Glu76 was the residue that stood out on this site: an acidic side chain on a strand, with greasy neighbours (Leu74, Leu85, Ile87 and Val97) spread across the sheet around it. A binder here had to satisfy a charge and cover a hydrophobic patch at the same time. The target was an SsgA family sporulation/cell division regulator from an unclassified Kitasatospora, and the binder was a nanobody. SsgA-like proteins help control sporulation-linked cell division in Streptomyces and its relatives.

Every structure and every outcome below was computed by a structure prediction model judging the interface; nothing was measured at the bench.

Target sequence: MTTRTRVTTAVTAELLLPDAVRLPVRSTWRYDCGDPFAVHVDFDVEPGISEHWTFSRDLLAEGLDVPAGYGDVLIEPEAGHQHVLLILRGVDGSTAVLRAGCAGLQEFLRRSFAGVPSGGEQYRADLDEWIRAALDNGGLDSGGQTPSSHR

Starting nanobody: EVQLVESGGGLVQAGDSLRLSCTASGRTLSHRHMAWFRQAPGKEREFVSVIIPGFGYTDYADSVRGRFSISADSAKNTVYLQMNSLKPEDTAVYYCAVLRPGQLSGSYTDENVDHWGQGTQVTVSS

Computed backbone of the complex, before any changes:
Amino acid sequence: MTTRTRVTTAVTAELLLPDAVRLPVRSTWRYDCGDPFAVHVDFDVEPGISEHWTFSRDLLAEGLDVPAGYGDVLIEPEAGHQHVLLILRGVDGSTAVLRAGCAGLQEFLRRSFAGVPSGGEQYRADLDEWIRAALDNGGLDSGGQTPSSHR
Amino acid sequence: EVQLVESGGGLVQAGDSLRLSCTASGRTLSHRHMAWFRQAPGKEREFVSVIIPGFGYTDYADSVRGRFSISADSAKNTVYLQMNSLKPEDTAVYYCAVLRPGQLSGSYTDENVDHWGQGTQVTVSS
């Protein structure tokens, strides 16, 4: 039986717009032990158009408890800790603010940490690279693959 | 604790420009919601502008939008308020503030403030 950790959770969010307008946005949160330090989220902003974001799992975990930010991502819990603000700076310099429920994100993180505990990420990443090499994936053209320079 | 020191206030004439500075000590400003408020004589203190340094998020009260510009220099731990086309009704004590996080409502009051500066007087004569 494989214990490969892959977690997917749908979390309803709101895009906060000027003049107190709130637009419901579906968000799909993913964690895969093959990229054990990161979480991936897709925001469905329009039919057929999703905005993809990748950032630290630890940043998300911290941001659900206390304000936390790194790079273009700032995560701030609201008073009462029922919702969180996601403040995202796009490549064009614009800023998007999303409001999401903490319970769904806490469950997402709990599942991810059950599979790859905090502090165990480096071992998992190194193991995945070793398994790929041992299974002769290194014999394939790696032009589209990232070398193991970030271990 | 953070300490906020405002500077740059003074007496100017209508139509002039003035730049206020607010320097923080004790903590970095890069993830803080930093704001300017003002209190005119006999009036309630009111929100002027907000910035999240490093993120480029800014907002303004309608009364100053297009005339005032907020900016930050994270290396100097300083927030600026550039005030252009000043009017006599802009006369007030201007306060720098750190806002409590998790609030981007666009409407701010004293209850949203975690820490206040001492204030700097701006007087605009006609």
């Amino acid at each position: 039986m494989t214990t490969r950790t892959r977690v997917t959770t749908a979390v309803t969010a709101e895009l906060l717009l000027p003049d107190a307008v709130r637009l419901p946005v579906r968000s799909t949160w993913r964690y895969d032990c093959g990229d054990p330090f990161a979480v991936h989220v897709d925001f469905d902003v329009e039919p057929g158009i999703s905005e993809h974001w990748t950032f630290s799992r630890d940043l998300l975990a911290e941001g659900l408890d206390v304000p936390a930010g790194y790079g273009d991502v700032l995560i701030e819990p609201e008073a009462g800790h029922q919702h969180v603000l996601l403040i995202l700076r796009g490549v064009d310099g614009s800023t998007a603010v999303l409001r999401a429920g903490c319970a769904g994100l806490q469950e997402f993180l709990r599942r991810s940490f059950a599979g790859v505990p905090s502090g165990g990420e480096q071992y998992r990443a190194d193991l995945d690279e070793w398994i790929r090499a041992a299974l002769d994936n290194g014999g394939l053209d790696s032009g589209g693959q990232t070398p193991s320079s970030h271990r | 604790e953070v300490q906020l020191v405002e500077s740059g206030g003074g007496l100017v004439q209508a139509g002039d420009s003035l730049r206020l500075s607010c320097t923080a000590s004790g903590r970095t400003l890069s993830h803080r919601h930093m704001a300017w408020f003002r209190q005119a004589p006999g009036k309630e203190r009111e929100f002027v502008s907000v910035i999240i340094p490093g993120f480029g998020y800014t907002d303004y009260a309608d009364s100053v939008r297009g005339r005032f510009s907020i900016s930050a220099d994270s290396a100097k731990n300083t927030v600026y308020l550039q005030m252009n086309s000043l009017k006599p009704e802009d006369t007030a004590v201007y306060y720098c503030a750190v806002l409590r996080p998790g609030q981007l409502s666009g409407s701010y009051t004293d209850e949203n403030v975690d820490h206040w500066g001492q204030g700097t007087q701006v007087t605009v004569s006609s």

Residues are numbered sequentially along each chain, not by an antibody scheme. In the starting model, the binder's His33 (CDR1) hydrogen-bonded to Glu76 and packed against it, while the backbone of Gly102 (CDR3) hydrogen-bonded to the same residue. Phe55 (CDR2) and Leu104 (CDR3) covered most of the greasy patch. This design was the first baseline.

## Mutant 1: Y57T/L104F

Tyr57 in CDR2 packed against target Thr95, and Leu104 in CDR3 sat against Leu85, Ile87 and Val97. The double mutant was predicted to weaken binding by a large margin, so the baseline stayed put. The model gave no trustworthy placement for either new side chain. Phe is bulkier than Leu and may have suited the space less well, but the pair leaves the blame unassigned.

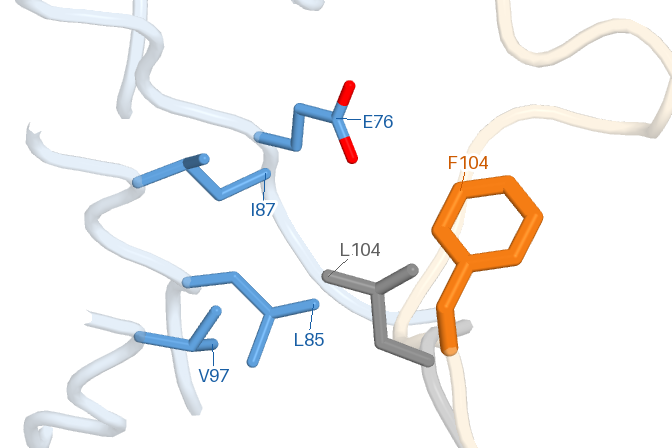
Close-up of L104F laid onto the earlier design's pose, with the old side chain in gray, the new one in orange and target residues Glu76, Leu85, Ile87 and Val97 in blue. Here and below, any dashes link polar atoms that lie close in one sampled model; the text goes by what most predictions agree on, which may be fewer bonds.

## Mutant 2: F55K/P101Y

Phe55 packed on target Asp72, Val73, Leu74 and Ile87, and its backbone hydrogen-bonded to Thr95. Pro101 in CDR3 rested on Pro67. Together these mutations were predicted to weaken binding severely, and the baseline was kept. No reliable new contacts could be read from the model. Lys would put a positive charge where an aromatic ring had covered Leu74 and Ile87, a likely cost, though P101Y may have contributed.

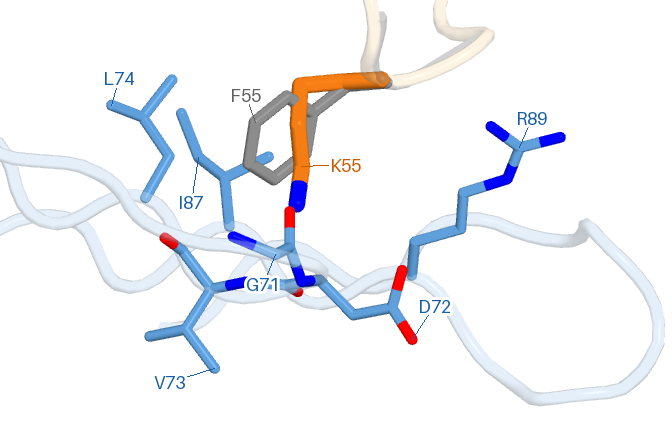
Close-up of F55K laid onto the earlier design's pose, with target residues including Asp72, Val73, Leu74 and Ile87.

## Mutant 3: Y57L/G102R

Tyr57 again started from its packing on Thr95, and Gly102 from its backbone hydrogen bond to Glu76. Binding was predicted to weaken greatly; the baseline did not change. The interface was not modelled with enough confidence to list new contacts. Arg has the right charge for Glu76, but it is also far larger than Gly, and that bulk may have disturbed a close backbone contact. Y57L could have done harm too.

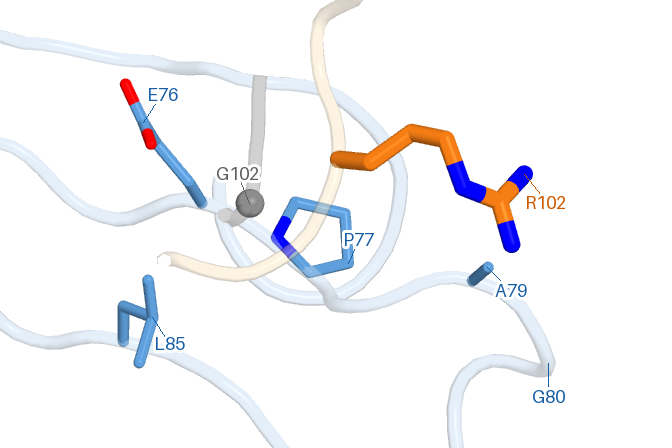
Close-up of G102R laid onto the earlier design's pose, with target residues including Glu76, Pro77 and Leu85.

## Mutant 4: G54A/F55W

Both positions are in CDR2. The backbone of Gly54 hydrogen-bonded to target Arg89, and Phe55 made the hydrophobic contacts described above. This pair, too, was predicted to weaken binding heavily, leaving the baseline as it was. Neither residue had a dependable new position. Trp is aromatic like Phe but larger, so size is a possible culprit; the added methyl group at 54 cannot be excluded.

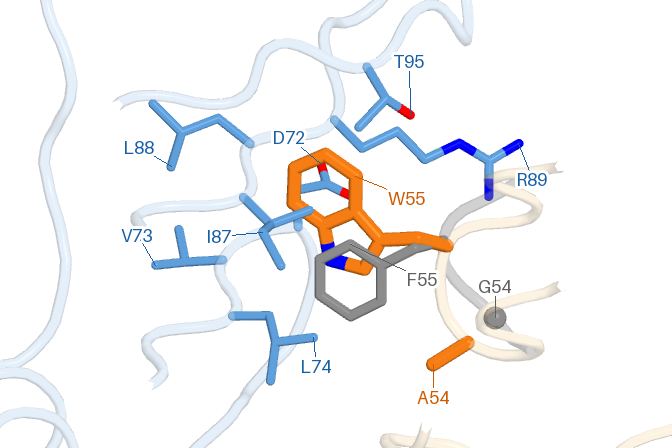
Close-up of G54A and F55W laid onto the earlier design's pose, with target residues including Asp72, Leu74, Ile87, Arg89 and Thr95.

## Mutant 5: G54W

This was a single mutation at Gly54, whose backbone hydrogen-bonded to Arg89. A large loss of binding was predicted, and the baseline carried on unchanged. The model offered no secure contacts for Trp54. With nothing else altered, the loss belongs to this mutation, and the sheer size of a Trp side chain in place of none is the likeliest reason.

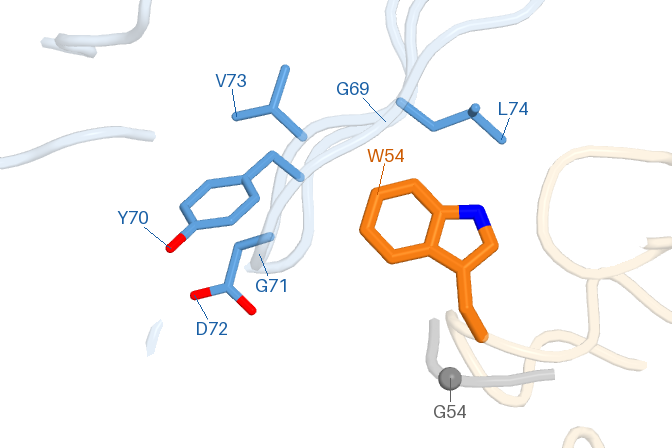
Close-up of G54W, with target residues including Gly69, Gly71, Asp72 and Leu74.

## Mutant 6: I52L/L104G

Ile52 in CDR2 packed on Leu74 and Ile87 of the target, while Leu104 covered Leu85, Ile87 and Val97. The combination was predicted to weaken binding drastically, so the baseline remained. No new contacts could be trusted. L104G strips away a whole hydrophobic side chain, which probably hurt; I52L only reshapes one, and its own effect stayed hidden.

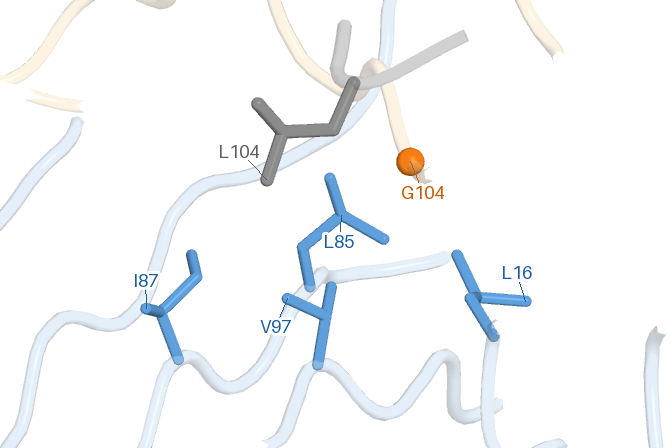
Close-up of L104G, with target residues Leu16, Leu85, Ile87 and Val97.

## Mutant 7: H33Q/G102Y

Both residues met Glu76: His33 by a hydrogen bond and packing, Gly102 through its backbone. The double mutant was predicted to weaken binding very substantially, and the baseline held. Where the new side chains went was unclear. Gln can still hydrogen-bond but lacks the His ring, and Tyr adds bulk at 102. Either change to the Glu76 contacts might explain the loss.

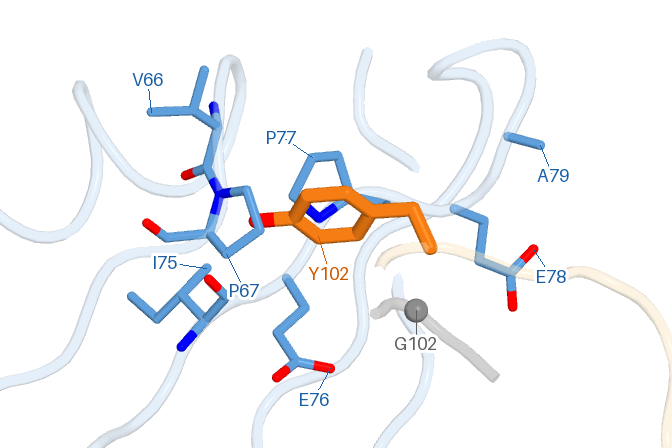
Close-up of G102Y laid onto the earlier design's pose, with target residues including Pro67, Glu76, Pro77 and Glu78.

## Mutant 8: L104G

Here the Leu104 mutation stood alone, removing the side chain that packed on Leu85, Ile87 and Val97. Binding was predicted to weaken by a wide margin, and the baseline was retained. No confident replacement contacts appeared. This isolates the cost of losing Leu104: the target's greasy surface most likely lost its hydrophobic cover.

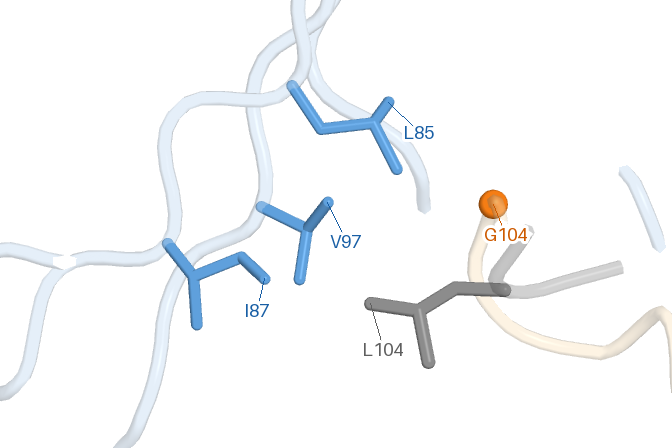
Close-up of L104G laid onto the earlier design's pose, with target residues Leu85, Ile87 and Val97.

## Mutant 9: H31I/L104M

His31 in CDR1 packed on target Gly69 and Leu74, and Leu104 kept its usual three partners. A large weakening of binding was predicted, with no change to the baseline. The modelled interface was too uncertain to describe. Met is hydrophobic, so greasiness alone may not be enough at 104 and shape may count as well, but H31I clouds that reading.

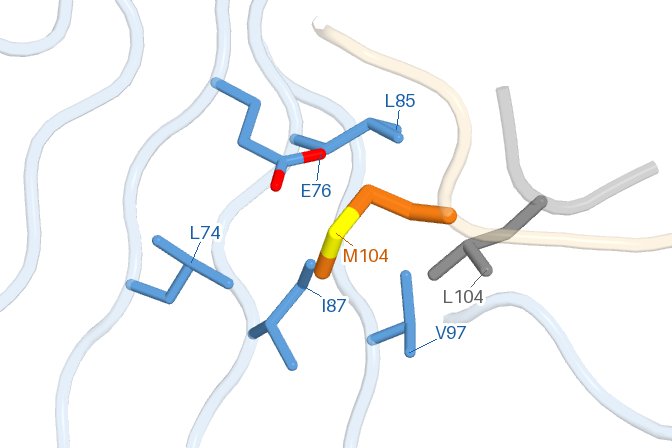
Close-up of L104M laid onto the earlier design's pose, with target residues Leu74, Glu76, Leu85, Ile87 and Val97.

## Mutant 10: G56N

Gly56 in CDR2 was only marginally in touch with target Arg89 and Thr95. The single mutation was predicted to weaken binding, clearly but less severely than the mutants above, and the baseline was left alone. Asn56 had no well-defined contacts. Giving Gly56 a side chain may simply have crowded the edge of the interface.

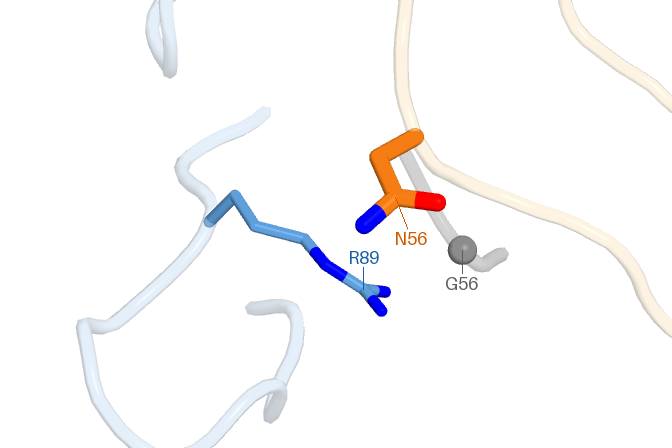
Close-up of G56N, with target residue Arg89.

## Mutant 11: G54H/F55Y

Gly54 contributed its backbone hydrogen bond to Arg89; Phe55 packed on Asp72, Val73, Leu74 and Ile87 and used its backbone to reach Thr95. This double mutant was predicted to strengthen binding, and both mutations entered the new baseline. The His54 side chain hydrogen-bonded to the backbone of Gly71, while the old backbone bond to Arg89 survived. Tyr55 preserved all of Phe55's contacts. Elsewhere, the binder's Ser105 gained hydrogen bonds to Arg22 and Glu78, and His31 lost its packing on Gly69 and Leu74. The extra polar contacts plausibly outweighed that loss, though the two mutations were not separated.

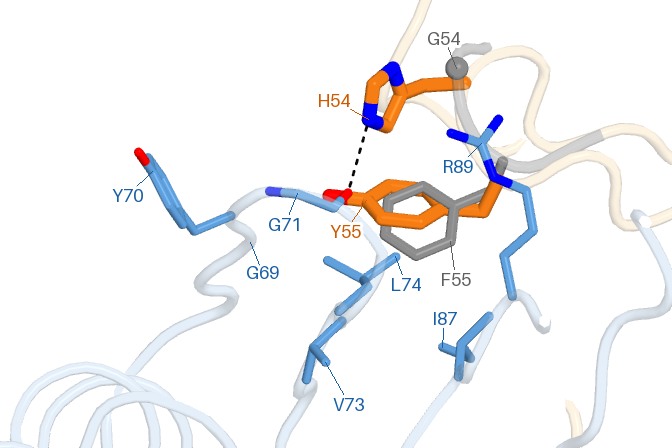
Close-up of G54H and F55Y, with target residues including Gly71, Val73, Leu74, Ile87 and Arg89.

## Mutant 12: H31N/G106S

In the new baseline neither His31 nor Gly106, a CDR3 residue, had a steady contact with the target. Even so, the pair was predicted to weaken binding greatly, and the baseline stood. The model was not confident about the altered interface, and the earlier contacts do not explain the drop. A change in loop behaviour from replacing Gly106 is possible, but unproven.

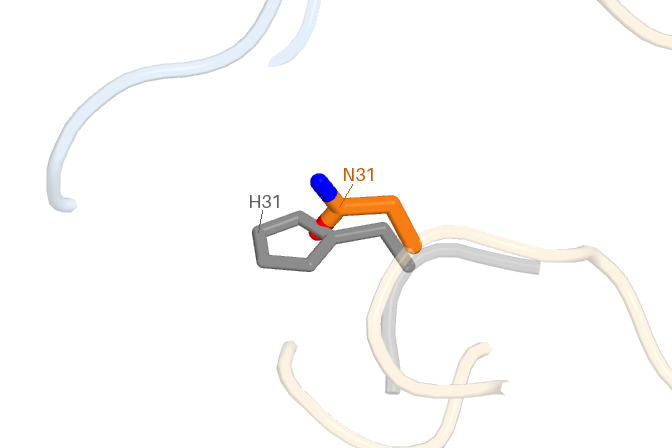
Close-up of H31N laid onto the earlier design's pose, with no target residue close enough to be drawn.

## Mutant 13: G102R

This mutation was now tested by itself, at the Gly whose backbone hydrogen-bonded to Glu76. It was predicted to weaken binding by a large amount; the baseline was not replaced. Arg102 had no believable placement. So Arg was costly here without any partner mutation, and its bulk probably mattered more than its attractive charge.

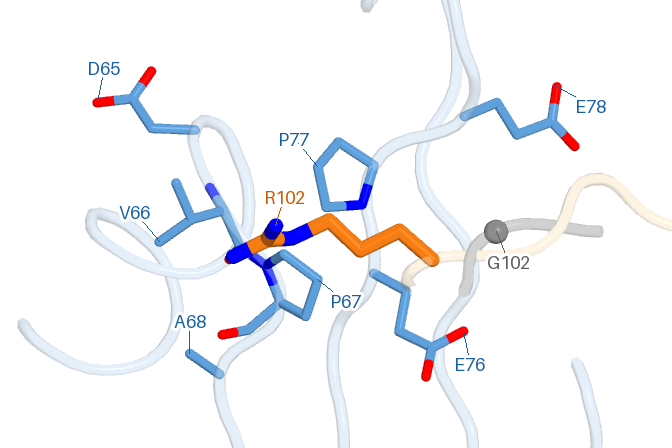
Close-up of G102R laid onto the earlier design's pose, with target residues including Asp65, Pro67, Glu76 and Glu78.

## Mutant 14: H31N/N112D

His31 and Asn112, the latter in CDR3, both lacked steady target contacts beforehand. Together the mutations were predicted to strengthen binding, and both were carried into the baseline. Asn31 came only loosely near Gly69, Leu74 and Glu76, and Asp112 still touched nothing. The Tyr55 side chain, however, now hydrogen-bonded to the backbones of Gly71 and Val73. Ile52 lost its packing on Leu74, and Ser105 lost its bonds to Arg22 and Glu78. The new Tyr55 bonds are the likeliest source of the gain, but which mutation prompted them is unknown.

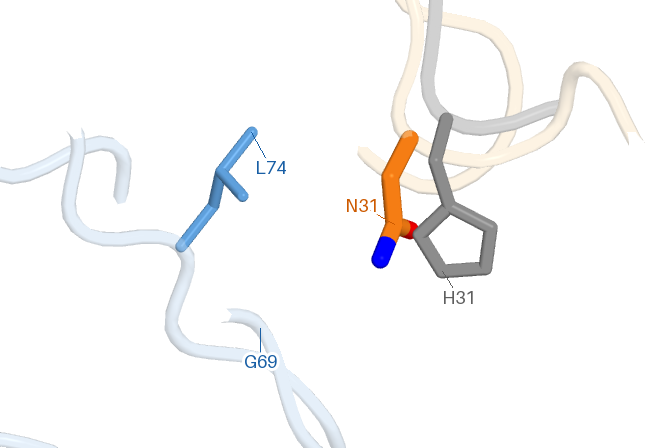
Close-up of H31N, with target residues Gly69 and Leu74.

## Mutant 15: N31S/Y55W

Asn31 had its loose contacts with Gly69, Leu74 and Glu76. Tyr55 combined side-chain hydrogen bonds to the Gly71 and Val73 backbones with packing on Asp72, Val73, Leu74 and Ile87. Binding was predicted to weaken markedly, a large step down, and the baseline was unaffected. The new contacts could not be resolved. Trp keeps an aromatic surface but is bigger and lacks Tyr's hydroxyl, which may account for the loss; N31S remains a possible contributor.

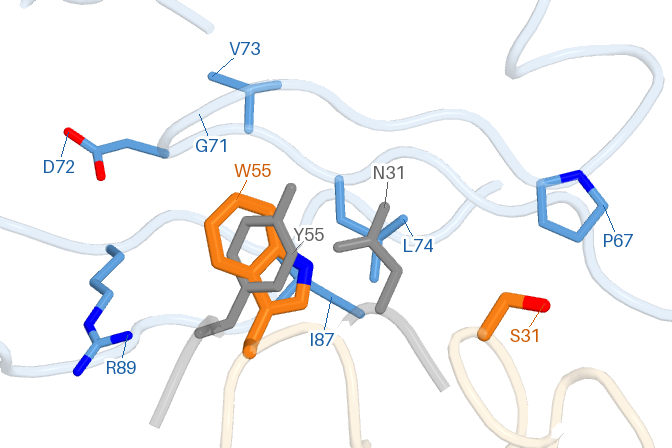
Close-up of N31S and Y55W, with target residues including Gly71, Asp72, Val73, Leu74 and Ile87.

## Mutant 16: H54S/G102R

His54 hydrogen-bonded to the Gly71 backbone through its side chain and to Arg89 through its own backbone; Gly102 held Glu76. The double mutant was predicted to weaken binding strongly, so the baseline persisted. No new contacts were reliable. G102R had already proved costly by itself in the model, so it probably explains much of this loss, and H54S cannot be judged.

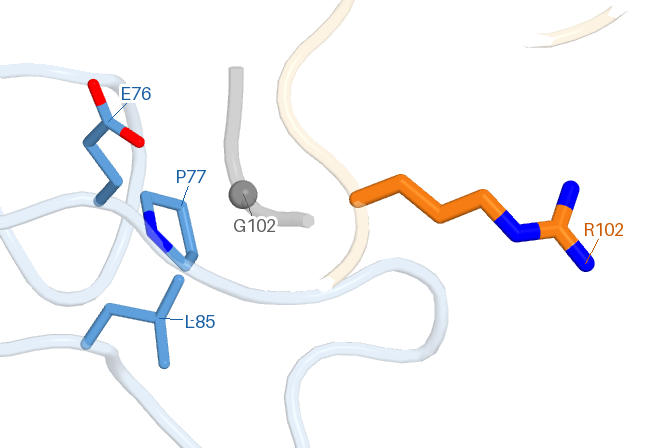
Close-up of G102R laid onto the earlier design's pose, with target residues Glu76, Pro77 and Leu85.

## Mutant 17: L29I

Leu29 in CDR1 had no steady contact with the target. Swapping it for Ile was predicted to strengthen binding, and the mutation joined the baseline. Ile29 did not touch the target either, so the contacts do not account for the gain. A subtle effect on how CDR1 packs within the nanobody is conceivable, nothing more.

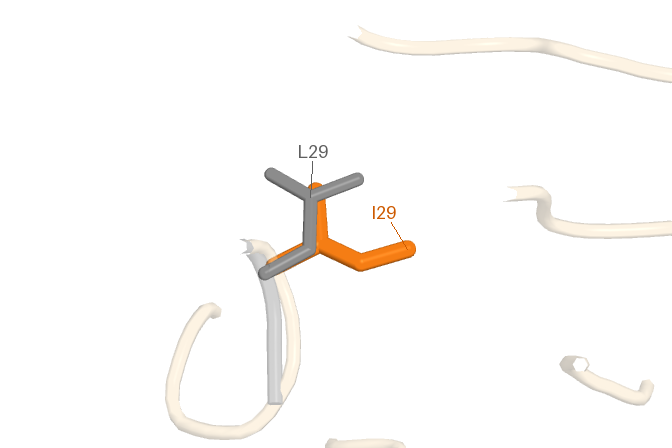
Close-up of L29I, with no target residue close enough to be drawn.

## The best design and what this target wants

The last baseline was the best design overall, carrying L29I/H31N/G54H/F55Y/N112D, and it was predicted to bind far more strongly than the start.

Final nanobody: EVQLVESGGGLVQAGDSLRLSCTASGRTISNRHMAWFRQAPGKEREFVSVIIPHYGYTDYADSVRGRFSISADSAKNTVYLQMNSLKPEDTAVYYCAVLRPGQLSGSYTDEDVDHWGQGTQVTVSS

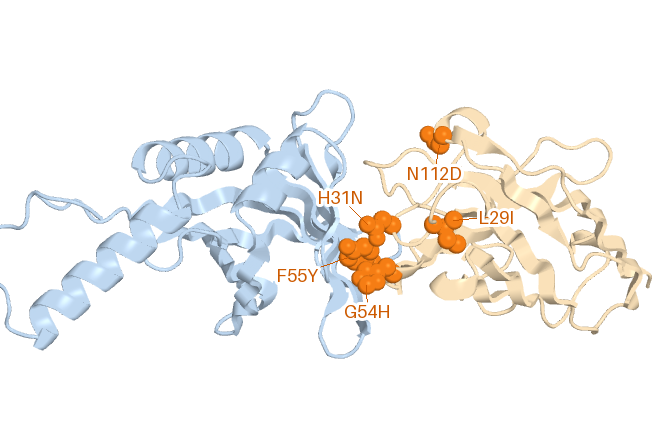
The whole final complex, with the target in pale blue, the binder in pale orange and the side chains that differ from the start as orange spheres.

The predictions favor a binder that covers the greasy strands and still answers the polar groups around them. At 104, keep Leu: Gly was costly by itself, and Phe and Met fared badly in company. At 55, favor an aromatic ring that can also hydrogen-bond. Tyr packed on Leu74 and Ile87 and eventually bonded to the Gly71 and Val73 backbones, whereas Lys and Trp appeared only in losing pairs.

At 54, a mid-sized polar side chain such as His looks suitable, since it reached the Gly71 backbone; Trp was clearly unfavorable, and Ala and Ser remain unresolved. At 102, keep Gly so that its backbone can meet Glu76. Arg failed even alone, so adding a positive charge near an acid is no shortcut when the position has little room. Gly56 is also best left as it is.

His33 is worth keeping for its hydrogen bond and packing on Glu76, and Pro101 for its contacts with Pro67 and Glu76, although neither was tested singly. The same caution applies to Ile52 and Tyr57. One loose end is the binder's Asp62, which sat near the target's Asp19: two like charges that probably repel, and a position no mutant explored.

Finally, L29I and the H31N/N112D pair show that residues with little or no target contact can still shift the prediction. Treat those gains as observations to test, not rules.